Nanobody design against a DUF1918 domain-containing protein

A tryptophan on a strand marks this site on a DUF1918 domain-containing protein from Nocardiaceae. Around it lie further strands, loops and a helical stretch, mixing hydrophobic side chains with charged and polar ones. All structures and binding outcomes here are computed predictions, and none comes from an assay.

The target sequence, possibly one domain of the protein, is: MHAEPGDWLVVKGTIVDTPDDVGQIVEVRQADGGTPYRVRWLRNDHEALLFPGPDAHVVTAADKLKADSHEQSRIAELQQAIARQPQARRA

The starting binder, a 113-residue nanobody, is: EVQLVESGGGVVQPGGSLRLSCVASRITFGGPYMAWYRQTPGNQRDWLATIYITGGAYYADSVKGRFTVSRDNAKNTVYLQMNSLRPEDTALYYCRDLQTDYWGQGTLVTVSS

Folding the sequences together gives this model.
């Protein structure tokens, strides 16, 4: 597994309807891009030092930007018919 | 030059509501993950909410149920709807593009009678 700072770590959810956990890799200690990584999780903005398991994969910053730009274009074309966004219910 | 510009701050009474806007201008469209933070004098910036390009969102426990983040991708704009505002919500509010790590200049929200 190889990563550079700015790359993304995606961890698959293990429970049905659980979204993937996504974190930004903010530090890579090994010169060869190997683990462990310091990861800032989007879910809670916390940083942790992580040795990712087999349920995780790296998406490069460039690939993520490209994929997200393409997805955004597709969603924008469809968003006109979808007025609602997922909302957290009252806690 | 890439800029994120927050707006919509102001003075509001306790219990009131405000909607903040964050517009990504110039070259960069707002990234797949946009986030809101706030800062009071002498303190670190506190994370409030993050929104994904498709509208999925995460919230800090302190604002869950009161704040709602949303986005209009056609306008390169992210919103923070703040309801049931309290004096402790008084802060400088920032948006951040998590892909590029750019921050806006901030918009001031004051909750005071």
């Amino acid at each position: 597994m190889h990563a550079e700072p700015g790359d993304w770590l995606v961890v698959k959810g293990t429970i049905v309807d659980t979204p993937d956990d996504v974190g930004q890799i903010v530090e890579v200690r090994q010169a060869d891009g190997g683990t462990p990584y310091r990861v800032r999780w989007l879910r809670n903005d916390h940083e942790a030092l992580l040795f990712p398991g087999p349920d995780a994969h790296v998406v490069t910053a460039a690939d993520k930007l490209k994929a997200d730009s393409h997805e955004q274009s597709r969603i924008a074309e469809l968003q006109q018919a979808i007025a609602r966004q997922p909302q957290a219910r009252r806690a | 030059e890439v800029q994120l510009v927050e707006s919509g701050g102001g003075v509001v009474q306790p219990g009131g509501s405000l909607r903040l806007s964050c517009v990504a201008s110039r070259i960069t469209f707002g990234g797949p993950y946009m986030a809101w933070y706030r800062q009071t004098p002498g303190n670190q910036r506190d994370w409030l909410a993050t929104i994904y390009i498709t509208g999925g969102a995460y919230y800090a426990d302190s604002v869950k149920g009161r704040f709602t983040v949303s986005r209009d991708n056609a306008k390169n704009t992210v919103y923070l709807q703040m309801n049931s505002l309290r004096p402790e919500d008084t802060a400088l509010y920032y948006c951040r593009d998590l892909q590029t790590d750019y921050w806006g200049q901030g918009t001031l929200v004051t909750v005071s009678s």

Numbering is sequential along each chain, with no antibody scheme. Every replacement is in the binder, and each trial is compared with the baseline, the best design up to that point.

Following Pro32Ser+Tyr33Trp in CDR1, the binder is predicted to bind more weakly. In the baseline, Pro32 rests against the target's Asp68, while Tyr33 lies on its Trp8, Val22, Leu42 and Lys64 and hydrogen-bonds to that lysine. The variant has no reliable pose. A bulkier ring or a looser loop could be responsible.

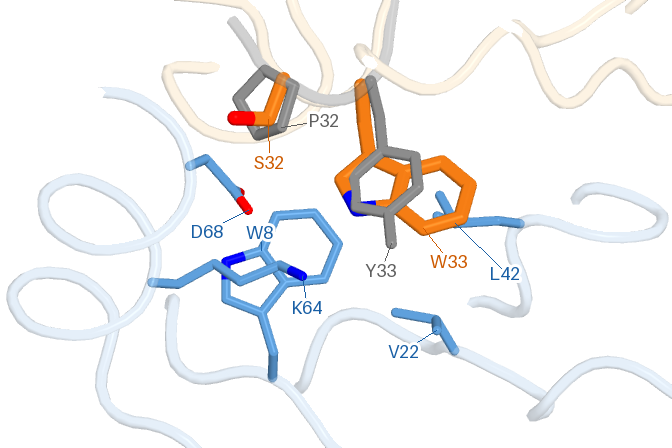
Pro32Ser+Tyr33Trp beside the target's Trp8, Val22, Leu42, Lys64 and Asp68, with old side chains gray, new ones orange and target residues blue. In every panel, a dashed line is a polar contact in that particular model; a bond that most other predictions lack is treated as absent in the text.

For the Tyr58Arg+Tyr59Val variant in CDR2, predicted binding strength falls. Tyr58 leans on the target's Arg43, whereas Tyr59 has no lasting contact. The variant cannot be placed with confidence. Setting one arginine against another may be unfavorable, though the valine could also matter.

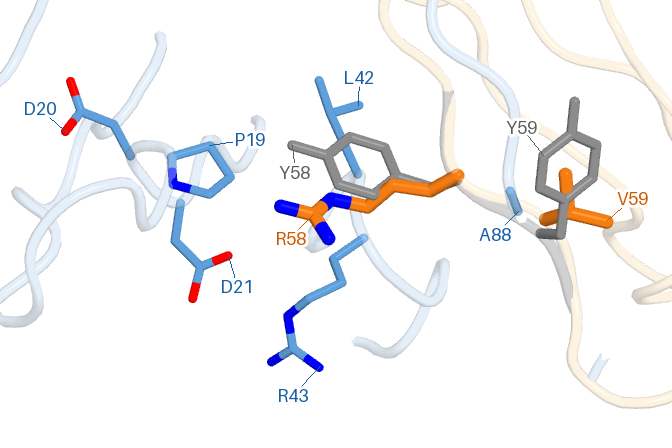
Tyr58Arg+Tyr59Val near the target's Pro19, Asp20, Leu42 and Arg43.

The Phe29Val+Arg96His change seems to hurt predicted binding. Phe29 in CDR1 covers the target's Gln72, and Arg96 in CDR3 sits near its Arg40. Histidine should ease that charge repulsion, but valine offers less packing surface, and no dependable pose emerges to separate the effects.

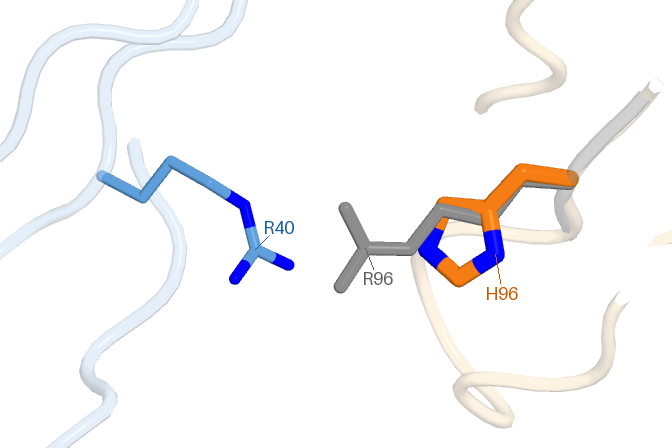
Arg96His near the target's Arg40.

Carrying Gly56Tyr+Thr100Tyr, the binder is predicted to be stronger than the baseline. Neither original residue touches the target steadily. Tyr56 in CDR2 now lies against the target's Pro19, a natural partner for an aromatic ring, and Tyr100 in CDR3 grazes its Leu65. The binder's Tyr52 gains a hydrogen bond to the target's Asp68 and Thr54 reaches its Glu71, while Tyr33 loses its bond to Lys64 and Leu98 loosens from Leu42. The added packing plausibly outweighs these losses, and both tyrosines enter the baseline.

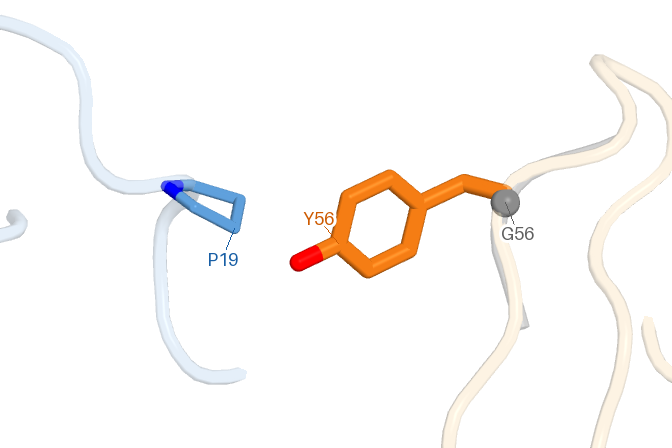
Gly56Tyr with the target's Pro19.

Following Thr50Trp+Ile53Tyr in CDR2, predicted binding is much weaker. Thr50 only brushes the target's Leu42, and Ile53 fits against Asp68 and Gln72 on the target's helix. No credible pose is found, perhaps because the larger rings crowd the interface.

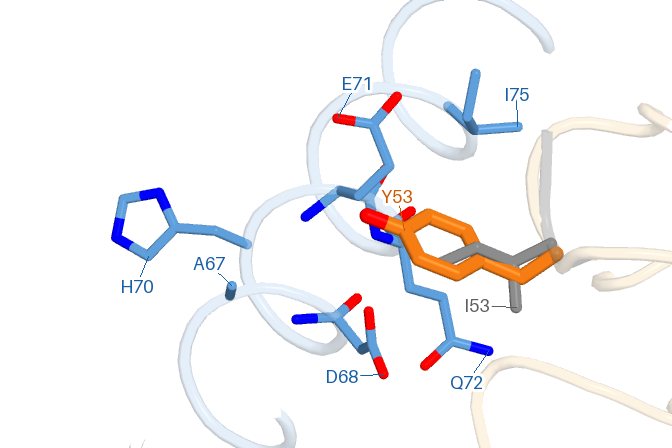
Ile53Tyr beside the target's Asp68, Glu71, Gln72 and Ile75.

For the Tyr33Lys+Tyr58Gln variant, computed binding strength drops sharply. Tyr33 covers the target's Trp8 and Leu42, and Tyr58 its Leu42 and Arg43. The variant has no trustworthy pose. Exchanging both rings for flexible polar chains may strip too much cover from the target's leucine.

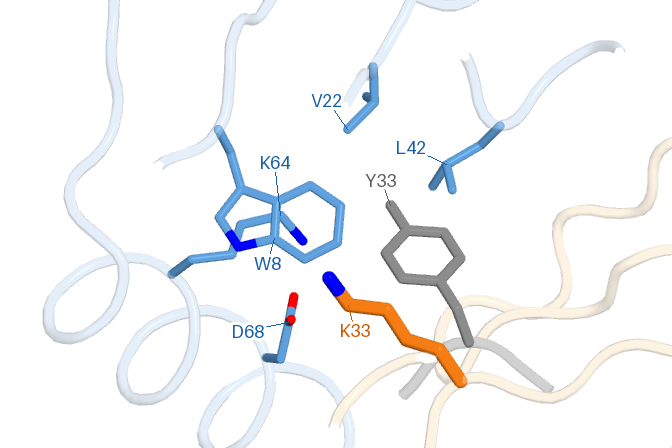
Tyr33Lys near the target's Trp8, Val22, Leu42, Lys64 and Asp68.

The Tyr52Gly+Leu98Tyr change seems to do little to predicted binding. Glycine gives up Tyr52's packing and hydrogen bond with the target's Asp68. In CDR3, Leu98 only skims the target's Gln24, Arg40 and Leu42, whereas Tyr98 presses on Trp8 and Leu42 and bonds to Asp45 and, through its backbone, Gln24. The binder's Tyr33 also regains its bond to the target's Lys64. Gains and losses may cancel, and the baseline stands.

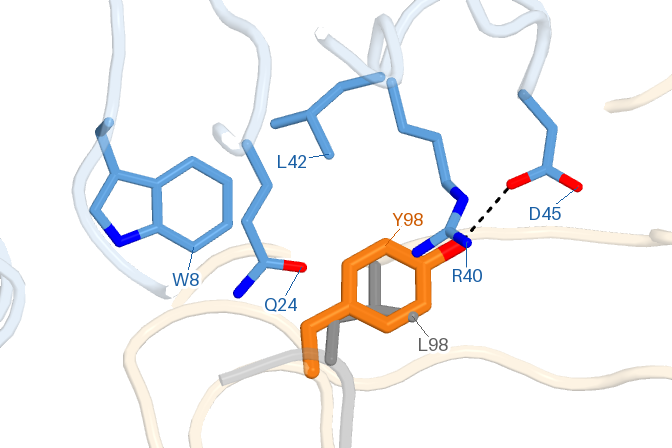
Leu98Tyr among the target's Trp8, Gln24, Arg40, Leu42 and Asp45.

Carrying Gln99Thr in CDR3, the binder is expected to be no different from the baseline. Gln99 grazes the target's Trp8, and threonine lightly touches Trp8, Leu42, Lys64 and Asp68. Elsewhere, hydrogen bonds form to the target's Gln72 and Asp20 backbone, while the binder's Tyr52 loses its bond to Asp68. The contacts appear to reshuffle without net gain, and the replacement is not kept.

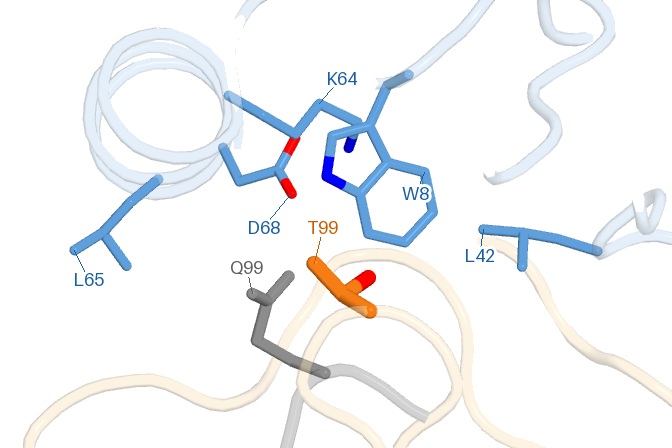
Gln99Thr near the target's Trp8, Leu42, Lys64, Leu65 and Asp68.

Following Thr50Trp+Thr54Arg, the binder is predicted to bind far more weakly. Thr50 sits at the edge of the target's Leu42, and Thr54 rests on its Glu71 and Ile75. Arginine might pair with that glutamate, but no convincing pose forms. Both variants with Trp50 fall steeply, suggesting little room there, although it is never tested alone.

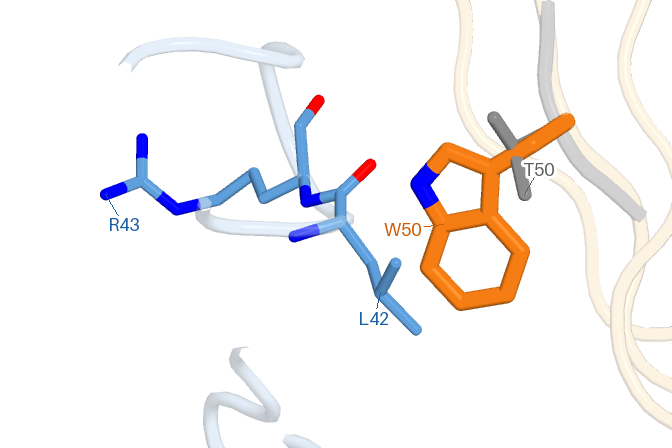
Thr50Trp beside the target's Leu42 and Arg43.

For the Pro32Ile+Ile53Tyr variant, modelled binding strength declines. Ile32 keeps proline's contact with the target's Asp68, but Tyr53 trades Asp68 and Gln72 for Ile75 and a hydrogen bond to Glu71. The pose shifts, adding contacts with the target's Thr18, Pro19 and Arg43 while separating the binder's Trp47 from Asp45, Tyr52 from its bond to Asp68, and Thr54 from Glu71. The ring seems to fit only at a cost to its neighbors.

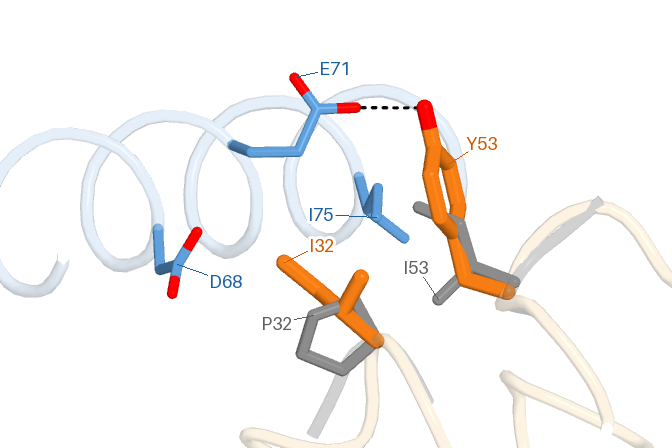
Pro32Ile+Ile53Tyr beside the target's Asp68, Glu71 and Ile75.

The Tyr33Asn+Tyr52Arg change seems to help predicted binding. Asn33 gives up the target's Trp8 but stays on Leu42. Arg52 leaves the target's Asp68, lies along Leu42 and hydrogen-bonds to the backbone of Asp20, and the binder's Gln99 gains a backbone bond to the target's Gln24. Arginine's long chain and charged tip suit a hydrophobic patch beside an acidic loop, and the smaller asparagine may make room for it. The pair is carried forward.

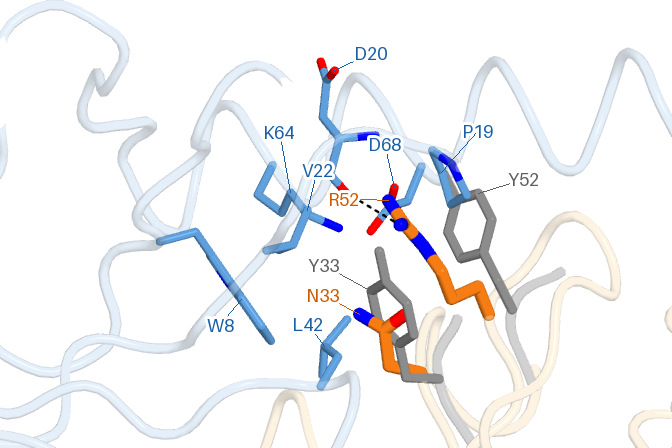
Tyr33Asn+Tyr52Arg near the target's Trp8, Pro19, Asp20, Leu42 and Asp68.

Carrying Asp101Asn in CDR3, the binder is predicted to be stronger than the baseline. Aspartate has no steady contact, while asparagine hydrogen-bonds to the target's Gln24 and Arg40. An amide can both donate and accept hydrogen bonds, which may suit this pair better than a negative charge does. This lone replacement earns the credit and joins the baseline.

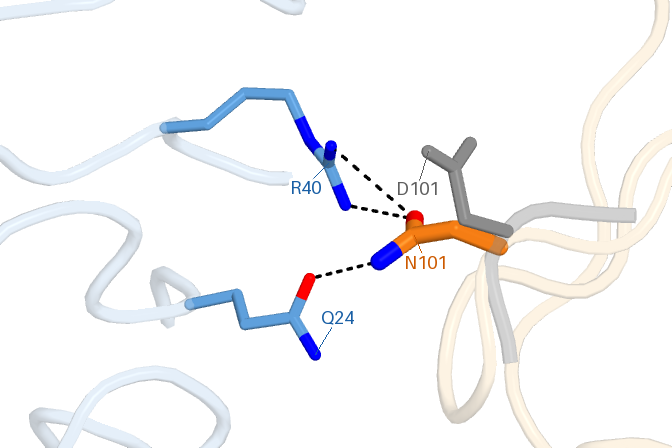
Asp101Asn with the target's Gln24 and Arg40.

Following Phe29Trp+Tyr58Arg, computed binding is much weaker. Phe29 lies on the target's Gln72 and Tyr58 on its Leu42 and Arg43, and the variant finds no reliable pose. Every variant lacking Tyr58 fares worse, which suggests its ring matters, though another replacement always accompanies the loss.

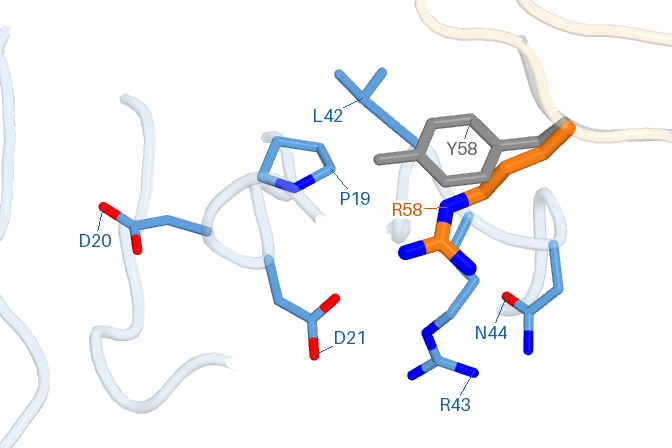
Tyr58Arg near the target's Pro19, Asp20, Leu42, Arg43 and Asn44.

For the Ile53Val+Asn101Ile variant, predicted binding strength decreases. Valine preserves Ile53's packing against the target's Glu71 and Gln72, but Ile101 cannot make asparagine's bonds to Gln24 and Arg40. Bonds from the binder's Asn73 and Asn76 to the target's Gln72, and from Gln99 to Gln24, also disappear. Losing the amide is the likelier cause.

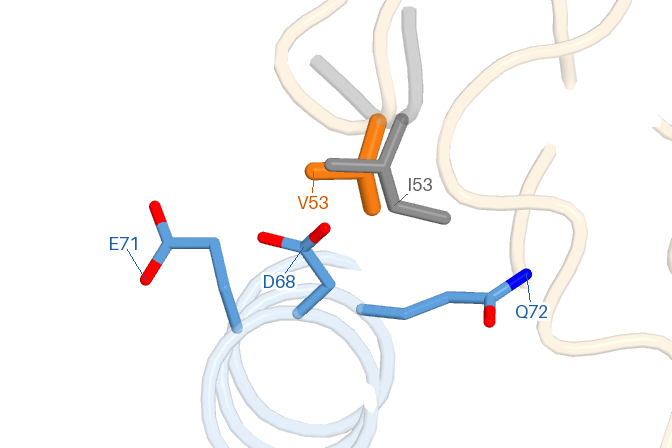
Ile53Val beside the target's Asp68, Glu71 and Gln72.

The Pro32Leu+Gln99Thr change seems to improve predicted binding. Leu32 lacks proline's contact with the target's Asp68. Thr99 keeps the backbone bond to the target's Gln24 but sheds glutamine's contacts with Trp8, Ala61 and Leu65. The binder's Leu98 settles onto the target's Leu42, while Thr50, Ile53 and Asn76 give up contacts. These changes do not readily explain the gain, and the earlier neutral Gln99Thr trial used a different baseline. Both replacements are kept.

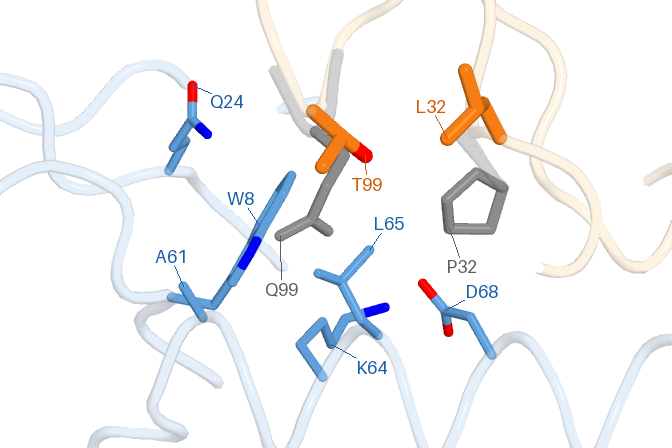
Pro32Leu+Gln99Thr near the target's Trp8, Gln24, Ala61, Leu65 and Asp68.

Carrying Thr54Ser, the binder is expected to be about as strong as the baseline. Without threonine's methyl group, serine only brushes the target's Glu71 and Ile75, while the binder's Ile53 regains Glu71 and perhaps compensates. Thr54 stays.

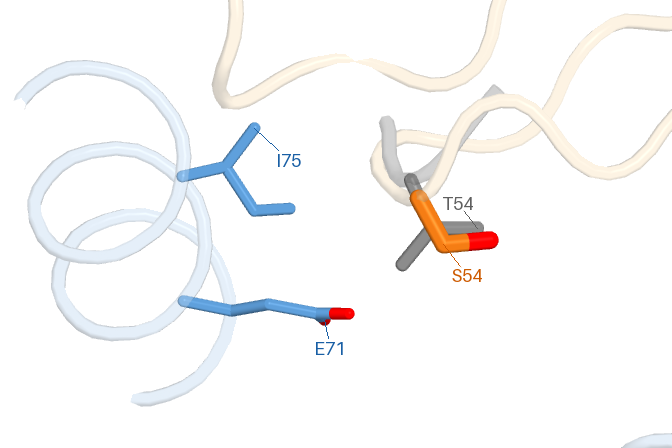
Thr54Ser beside the target's Glu71 and Ile75.

The best design combines Pro32Leu+Tyr33Asn+Tyr52Arg+Gly56Tyr+Gln99Thr+Thr100Tyr+Asp101Asn. It is predicted to bind far better than the starting nanobody, with moderate confidence in the modelled interface.

Its sequence is: EVQLVESGGGVVQPGGSLRLSCVASRITFGGLNMAWYRQTPGNQRDWLATIRITGYAYYADSVKGRFTVSRDNAKNTVYLQMNSLRPEDTALYYCRDLTYNYWGQGTLVTVSS

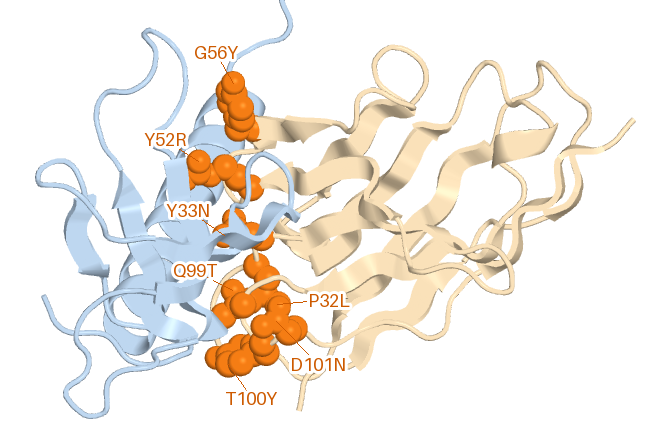
The final complex, with the target pale blue, the binder pale orange and side chains that differ from the start as orange spheres.

The predictions favor a binder that surrounds the target's Leu42, here with Asn33, Tyr58 and Leu98, and engages its Pro19 and Asp20 loop with an aromatic ring at binder position 56 and an arginine at 52, paired with the smaller residue at 33. The clearest single preference is an amide at binder position 101, facing the target's Gln24 and Arg40. Framework Tyr37 and Trp47 hold the target's Arg43 to Asp45 stretch, while compact side chains at binder positions 53 and 54 suit the helix from Asp68 to Ile75. Close packing on the target's Trp8 appears dispensable. On the evidence of paired replacements, the predictions disfavor large rings at binder positions 50 and 53, replacing Phe29 or Tyr58, and a hydrophobic side chain at 101.